Student: The target is the heme ABC exporter ATP-binding protein CcmA, from a Gammaproteobacteria bacterium.

Target sequence: MSHVSGATLSVQELEIARGERRLFAGLDFELASGELALVTGPNGVGKTTLMRTLAGLRLPSAGTVSFGDVPVNRIARGLTAPIAFQGHLDGLKRDLTVAENLEFSAKLWGGNGEPVALAGELGLEDCLTRQVRFLSAGQRRRAALGCMRLRPAKLWLLDEPLTNLDARGAGLVAAWLDAHLERGGSAVVSTHQPDKLAGRAAIEVDL

Starting nanobody, numbered sequentially along the chain: QVQLVESGGGLVQPGRSLRLSCAASGYTIRNYLAAWYRQAPGKQRELVASIRASGITDYADSVKGRFTISRDNGKNTVYLQMNSLKPEDTAVYYCNVARNRYWGQGTQVTVSS

In silico complex, binder last:
């Protein structure tokens, strides 16, 4: 497997506004390889807006965001993109089976994931032949995260990845984060349930 | 990058108190997890206390109720108040920020008659 290494997410004097309302300003941190940052705060405070800004999907009102010394809004998206963003939408092909989605993602991202083994890690082994449209919200969340894991991205941006997961599912996501960090990857996770991940985080941004 | 300088260590009698300070420079640490570790001679370094950016604290069982970690973001400084010191608290104490990334040089605390 390719080693994910080296790059730093650098956030300097970041300000985000929506119209005339300033959501936050003066945000500063550096997230090194192997590190996790949590973004916390009440629903509606700007967590998703921050995550989209970090992903390069939205311009800040002031300040800068860079990854590996490249402004995130200039980082190319696509098959080899160094940043993977998993937001509210799962991005799965709803008419394809779990196995087909996992296999498609493996082929798309150049990985060689074993769909049966991966589904077992996700707790979806009984759902392999089931179309995604028939999965529960928690099952879809696990399938989407399973597909994201096949990407060669160094930085993971996960918007509320623990929502609708039971304790077992949350434990799986925590283990996946641990493995990603161990390989030198980095992650920013938004959550209203910070206690489940707090022991892993080097950085916590409370909005 | 962040540089950390500890101070406040020394020799004290059992039952007395010390306050350790960890001054950070180069970058604000207000969003970072901060912690104090200690290492006694011949032993592995162990976590003593941690404080999250939110202010939530955690303590090793051996110091709970006696030690208090705190932070002052205005001074970019982390503190460890150590009350009711015991000889087994004798160690070099290290400030740590961002879990594995930034470490201070250490300050010696010796508790003995």
């Amino acid at each position: 497997m390719s080693h994910v290494s080296g790059a730093t997410l650098s956030v300097q004097e970041l300000e985000i506004a929506r119209g005339e309302r300033r959501l936050f300003a003066g945000l500063d941190f550096e997230l090194a390889s192997g590190e996790l940052a949590l973004v916390t705060g009440p629903n509606g405070v700007g967590k998703t807006t921050l995550m989209r800004t970090l992903a390069g999907l939205r311009l800040p009102s002031a300040g800068t965001v860079s990854f590996g010394d490249v402004p995130v809004n200039r980082i190319a998206r696509g098959l080899t993109a160094p940043i993977a963003f998993q937001g509210h939408l799962d991005g799965l092909k709803r008419d394809l089976t779990v196995a087909e989605n996992l296999e498609f993602s493996a082929k798309l991202w150049g990985g060689n994931g074993e769909p049966v083994a991966l589904a077992g890690e996700l707790g979806l082994e009984d759902c392999l032949t089931r179309q995604v449209r028939f999965l529960s919200a928690g099952q879809r969340r696990r399938a989407a995260l399973g597909c994201m894991r096949l990407r060669p991205a160094k930085l993971w941006l996960l918007d509320e990845p623990l929502t609708n997961l039971d304790a077992r599912g949350a434990g799986l996501v925590a283990a996946w984060l641990d493995a990603h960090l161990e390989r030198g990857g980095s992650a920013v996770v938004s959550t209203h349930q910070p206690d489940k991940l707090a022991g892993r985080a080097a950085i916590e941004v409370d909005l | 990058q962040v540089q950390l300088v500890e101070s406040g260590g020394g020799l004290v009698q059992p039952g007395r108190s010390l306050r350790l300070s960890c001054a950070a420079s180069g970058y604000t640490i207000r969003n970072y997890l901060a912690a104090w570790y200690r290492q006694a001679p011949g032993k592995q370094r162990e976590l003593v206390a941690s404080i999250r950016a939110s202010g939530i604290t955690d303590y090793a069982d051996s110091v709970k109720g006696r030690f208090t970690i705190s932070r002052d973001n205005g001074k970019n400084t982390v503190y460890l108040q150590m009350n009711s010191l015991k000889p087994e608290d004798t160690a070099v104490y290290y400030c740590n920020v961002a879990r594995n990334r930034y470490w201070g040089q250490g300050t010696q605390v010796t508790v003995s008659s």

Tutor: Every structure and binding effect here is a computed prediction, not a measurement.

Student: The first candidate combines T28K in CDR1 with R101H in CDR3. How does it fare?

Tutor: It is predicted to bind much more weakly. Binder T28 only grazes target D28, but R101 forms a salt bridge with target E35, hydrogen-bonds to the E30 backbone and rests against A32. The candidate has no reliable pose. Shorter, mostly neutral histidine probably cannot replace arginine, though the pairing leaves the blame uncertain. The starting design stays as the template.

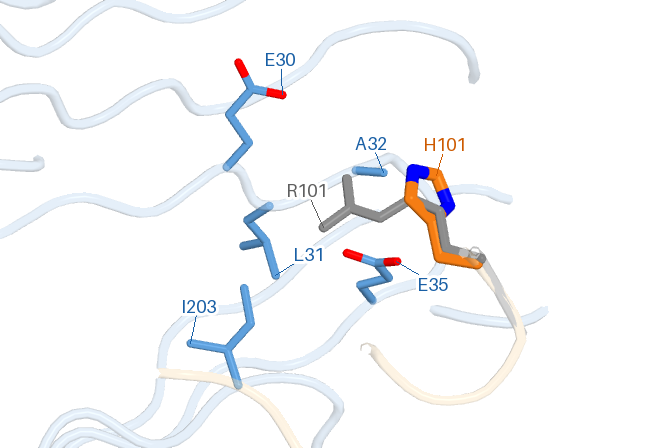
R101H, laid onto the template's pose near target E30, A32 and E35, with the old side chain gray, the new one orange and the target's residues blue. Only one of the repeated predictions is pictured each time, with dashes for its possible hydrogen bonds; the text follows the consensus of the predictions, so the two can differ.

Student: What about L33Y in CDR1 together with R99K in CDR3?

Tutor: That is a better predicted binder, and it becomes the template. Like leucine, binder Y33 lies against target A202 and shares a backbone hydrogen bond with it. K99 keeps arginine's hydrogen bond to the target's G199 backbone and its contacts with A201 and A202, but no longer touches R200. Less crowding of positive charges might help, but neither change can be credited separately.

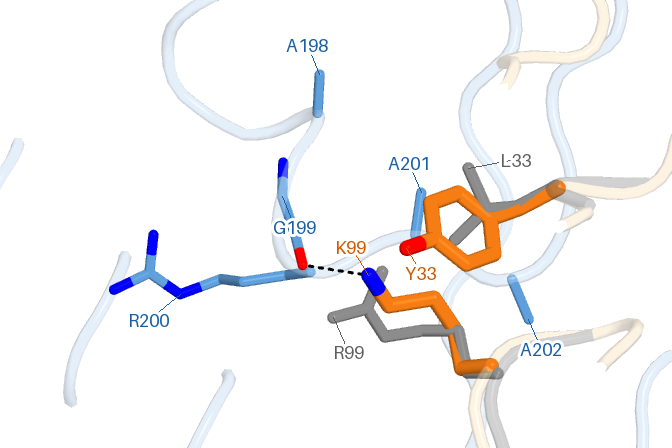
R99K and L33Y beside target residues A198 through A202.

Student: And R52K, in CDR2?

Tutor: The change is predicted to be very harmful. Binder R52 forms salt bridges with target D195 and E204 and leans on A198, whereas lysine yields no dependable pose. Charge alone seems insufficient: arginine's longer reach and broad, forked tip may be needed to engage both acids.

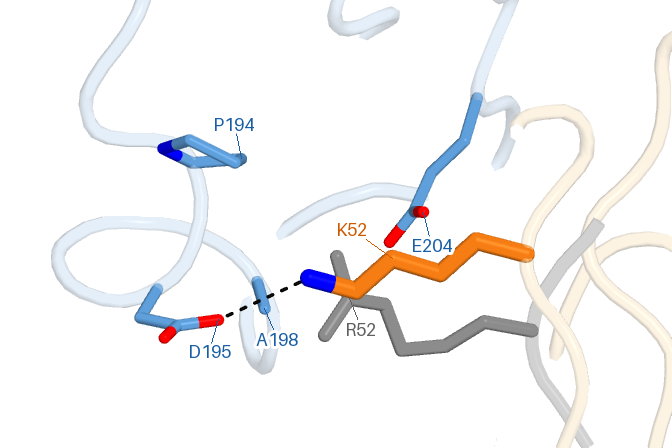
R52K with target P194, D195, A198 and E204.

Student: What does A53G, next door, do?

Tutor: It is predicted to be helpful, so it joins L33Y and R99K in the template. Alanine and glycine both just brush target E204, but binder S54 now settles against that residue. Removing the methyl group may give CDR2 the room or flexibility to fit more closely.

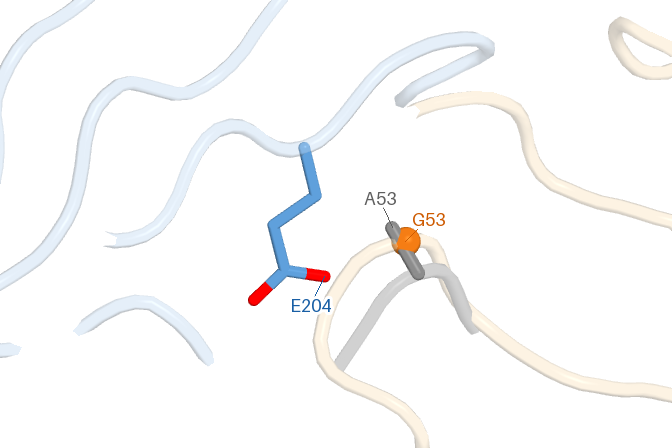
A53G next to target E204.

Student: How about Y32E in CDR1?

Tutor: This candidate is a far poorer predicted binder. Binder Y32 sits against target F29 and I203 and hydrogen-bonds to the E30 backbone. With glutamate, no trustworthy pose emerges. A negative charge is probably a poor substitute for a ring against those hydrophobic residues, and it cannot donate the hydroxyl's hydrogen bond.

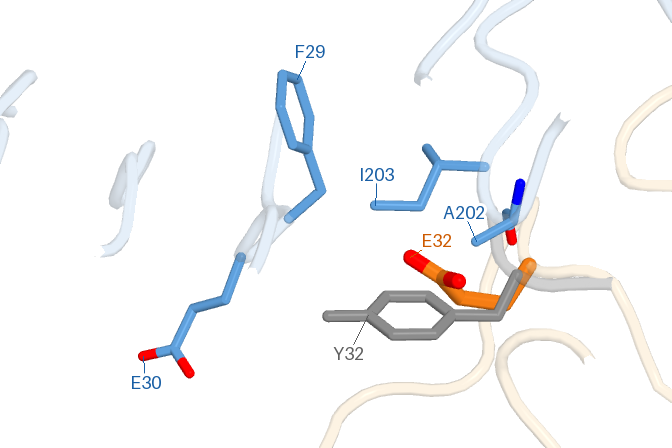
Y32E, laid onto the template's pose, with target F29, E30, A202 and I203.

Student: What happens with G53T?

Tutor: It is predicted to bind far more weakly. Where glycine hardly meets target E204, threonine presses against it and hydrogen-bonds to its backbone, while binder S54 loses its contact there. A new hydrogen bond does not guarantee a gain. Taken with the alanine result, this suggests that a side chain at 53 hinders the loop's fit.

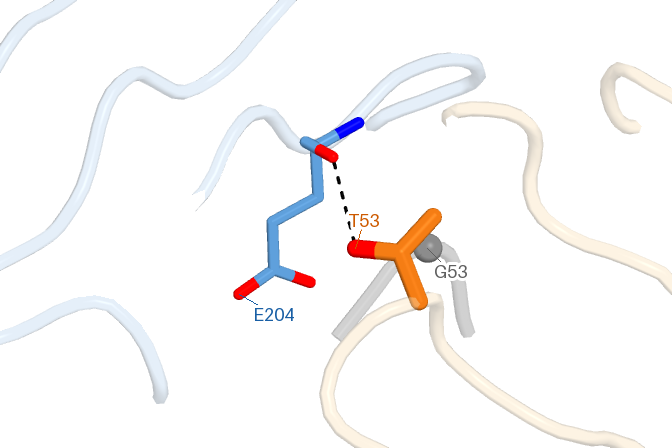
G53T beside target E204.

Student: And N31G in CDR1?

Tutor: That change is predicted to be strongly harmful. Glycine keeps the backbone hydrogen bond with target E204, but loses asparagine's hydrogen bond to the D28 backbone and its contact with V205. Binder Y27 also comes away from target F29 and E30, and binder Y32 from F29. A new hydrogen bond from the binder's S54 backbone to E204 does not compensate. Asparagine seems to hold the surrounding loop in place.

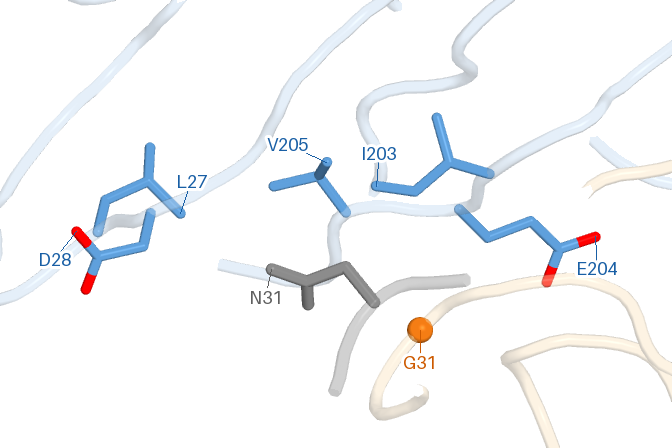
N31G among target L27, D28, I203, E204 and V205.

Student: What does A98M do in CDR3?

Tutor: It makes a much poorer predicted binder. Binder A98 has only glancing contact with target E35 and A202, and the methionine candidate cannot be placed with confidence. Light contact need not mean spare room, and the longer side chain may simply not fit.

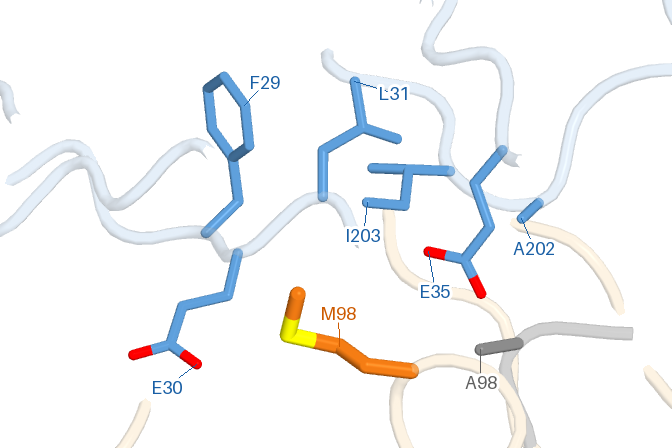
A98M with target F29, E30, E35, A202 and I203.

Student: And A98L?

Tutor: Leucine is also predicted to be very harmful. Alanine's faint touch on target E35 and A202 again gives way to an uncertain pose. A branched hydrophobic side chain appears no easier to accommodate than a flexible one.

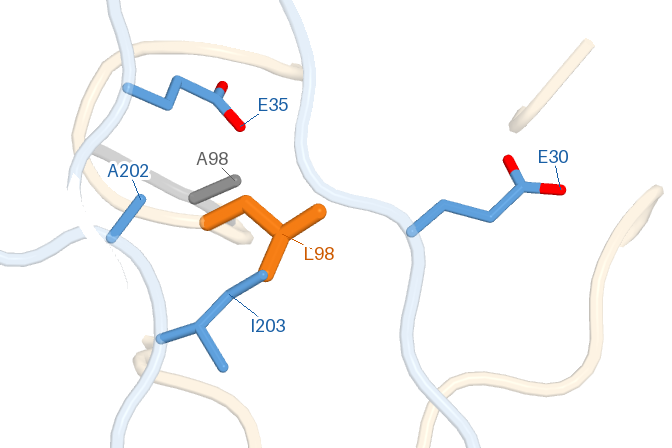
A98L, laid onto the template's pose, near target E30, E35, A202 and I203.

Student: What about a polar residue there, A98N?

Tutor: That candidate is predicted to bind much more weakly too. An amide could in principle hydrogen-bond to target E35, which alanine only skims, but no credible pose appears. All three replacements are larger than alanine, so size is the likely shared problem.

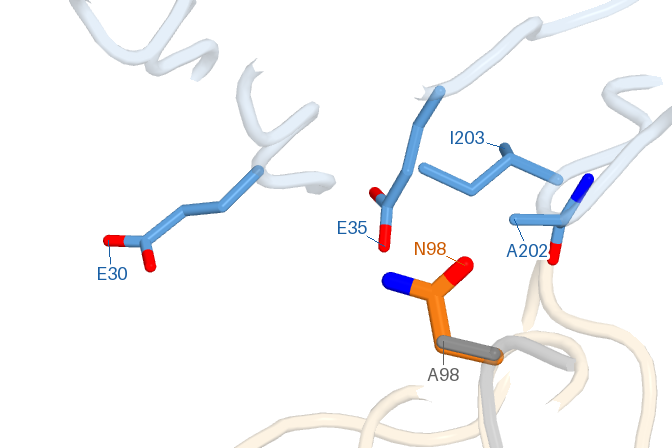
A98N, laid onto the template's pose, near target E30, E35, A202 and I203.

Student: How does R101G fare?

Tutor: It is a far poorer predicted binder. Glycine has no side chain to supply arginine's salt bridge with target E35, its hydrogen bond to the E30 backbone or its contact with A32, and the pose becomes unreliable. Because this change comes alone, it supports binder R101 as an anchor.

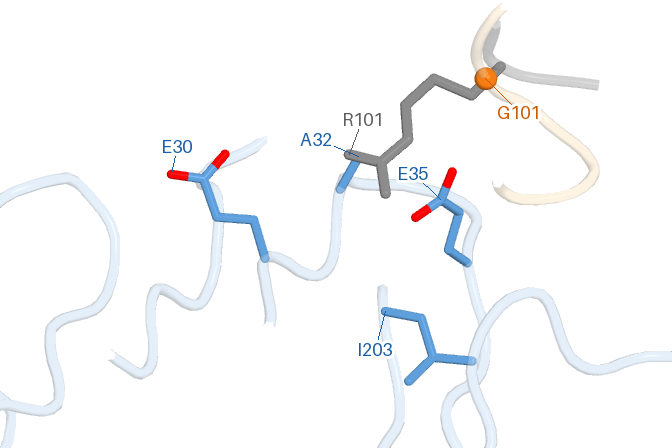
R101G, laid onto the template's pose, with target E30, A32, E35 and I203.

Student: Suppose S54D is combined with A98L?

Tutor: The pair is predicted to be very harmful. The pose shifts, and binder position 54 leaves target E204 to lie against G199, sharing a backbone hydrogen bond with it but putting the new negative charge near target D178. Binder L98 now meets target I203 and E204. Meanwhile, binder Y27 loses target F29 and E30, and binder N31 loses its bond to the D28 backbone. Repulsion may contribute, but A98L is already damaging alone, so the aspartate's share is unclear.

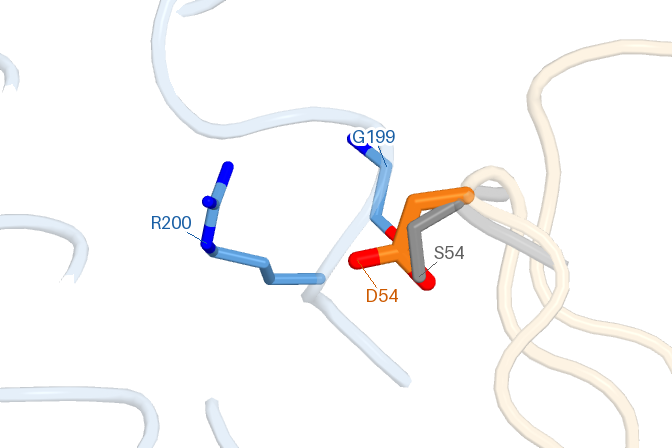
S54D near target G199 and R200, with the template binder laid onto the new pose.

Student: What about Y27F with Y32P, both in CDR1?

Tutor: Together they are predicted to bind far more weakly. Binder Y27 hydrogen-bonds to the backbone of target V11 and F29 and lies along D28, F29 and E30. Phenylalanine lacks the hydroxyl, while proline at 32 removes the ring that meets target F29 and I203 and may distort the loop. No convincing pose remains, and either change could be responsible.

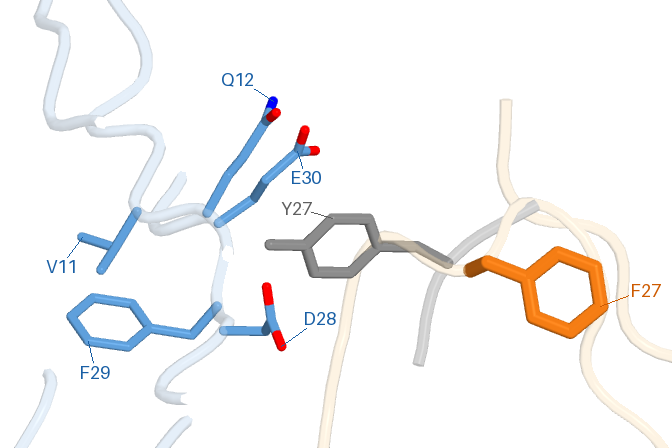
Y27F, laid onto the template's pose, with target V11, Q12, D28, F29 and E30.

Student: And Y33K with R101D?

Tutor: This is a poorer predicted binder. It adopts a different pose, in which binder K33 trades target A202 for a salt bridge with E13 and a backbone hydrogen bond and contact with G26. Binder D101 pairs with target R22 in place of E35. Reversing the charge at 101 plausibly disfavors the original site, although the two effects cannot be separated. The template stays.

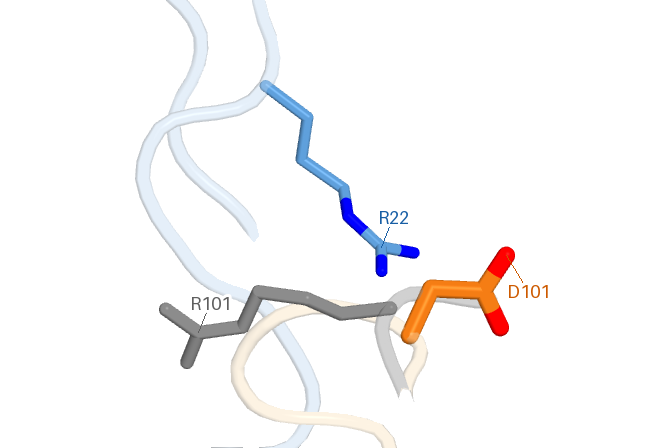
R101D beside target R22, with the template binder laid onto the new pose.

Student: What does Y32F do by itself?

Tutor: It is predicted to be highly harmful. The ring still meets target F29 and I203, and now V205 too, but the hydrogen bond to the E30 backbone is gone. Binder Y33 also loses its close fit against target A202, as does binder R101 against target A32. Only a hydroxyl is removed, which suggests that it helps position the ring and nearby residues.

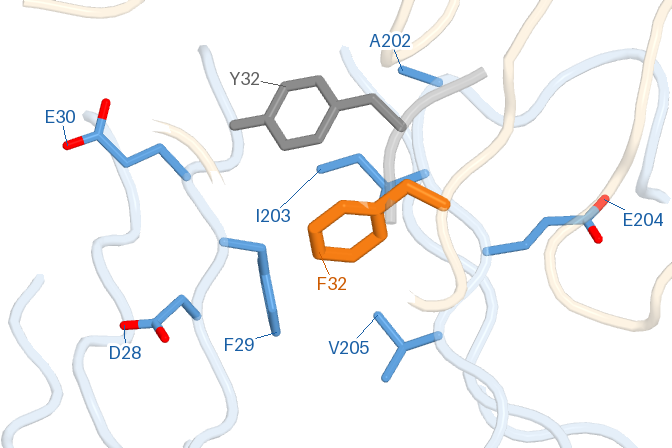
Y32F with target D28 through E30 and A202 through V205.

Student: How about R52I and S54R in CDR2?

Tutor: That candidate is predicted to bind much more weakly. Binder I52 touches target A201, I203 and E204 but cannot form arginine's salt bridges with D195 and E204. Binder R54 moves from target E204 to a salt bridge with D206, and binder I56 gains contact with target A198. In CDR1, Y27 loses target F29 and E30, and Y32 loses F29. Given the R52K result, losing R52 is a likely cause, though S54R is never tested alone.

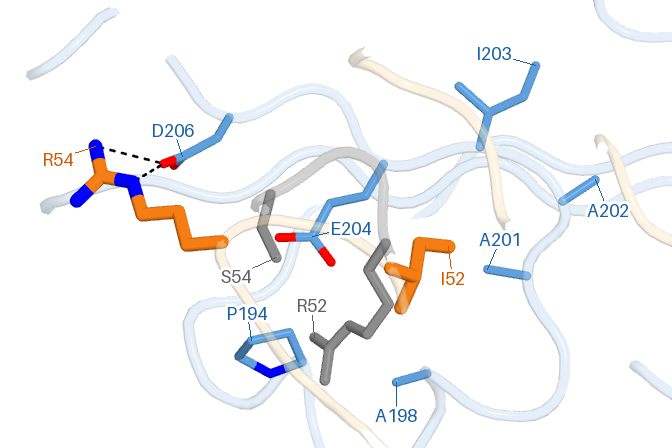
R52I and S54R with target P194, A198, A201 through E204, and D206.

Student: And Y27L with Y32Q?

Tutor: The combination is a far poorer predicted binder. Leucine cannot make binder Y27's side-chain hydrogen bonding to the target backbone, and glutamine lacks the ring that binder Y32 sets against target F29 and I203. The pose is left unresolved. This fits the other changes at 32, but says little about 27 alone.

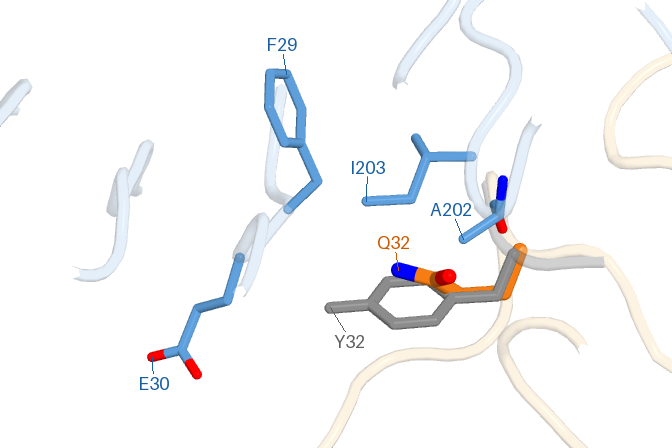
Y32Q, laid onto the template's pose, with target F29, E30, A202 and I203.

Student: Which design comes out best overall?

Tutor: The template carrying L33Y, A53G and R99K. It is a far better predicted binder than the starting design, although its modelled interface is only moderately confident.

Final sequence: QVQLVESGGGLVQPGRSLRLSCAASGYTIRNYYAAWYRQAPGKQRELVASIRGSGITDYADSVKGRFTISRDNGKNTVYLQMNSLKPEDTAVYYCNVAKNRYWGQGTQVTVSS

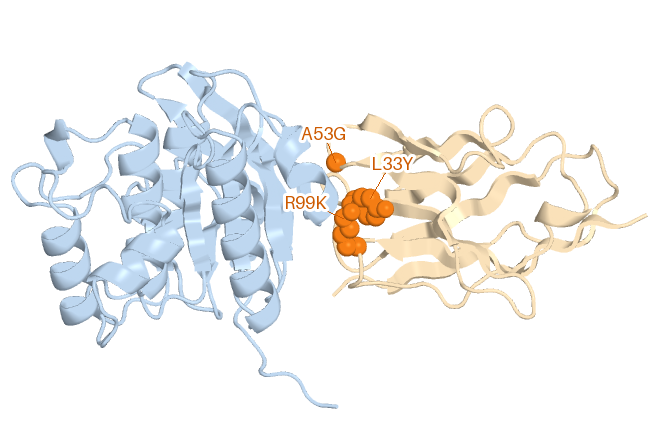
The whole final complex, with the target pale blue, the binder pale orange and the side chains that differ from the start as orange spheres.

Student: So what does this target want from a binder?

Tutor: The predictions favor a CDR1 that hydrogen-bonds to the target's exposed strand backbone. That means asparagine at binder position 31, reaching target D28, and tyrosine at 32, with its ring against target F29 and I203 and its hydroxyl at E30. Binder Y27 makes similar contacts and looks worth keeping, though it is never changed alone.

They also favor two binder arginines facing target acids: R52 for D195 and E204, and R101 for E35. Binder Y33 and K99, supported only as a pair, cover the target loop around A202. Small residues suit the remaining spots, with glycine at binder position 53, letting S54 meet target E204, and alanine at 98.

The predictions argue against adding bulk at 53 or 98, removing the side chain at 31, or replacing Y32 or either arginine, even with a residue as similar as phenylalanine at 32 or lysine at 52. New contacts are not expected to pay when they come at the cost of these established ones.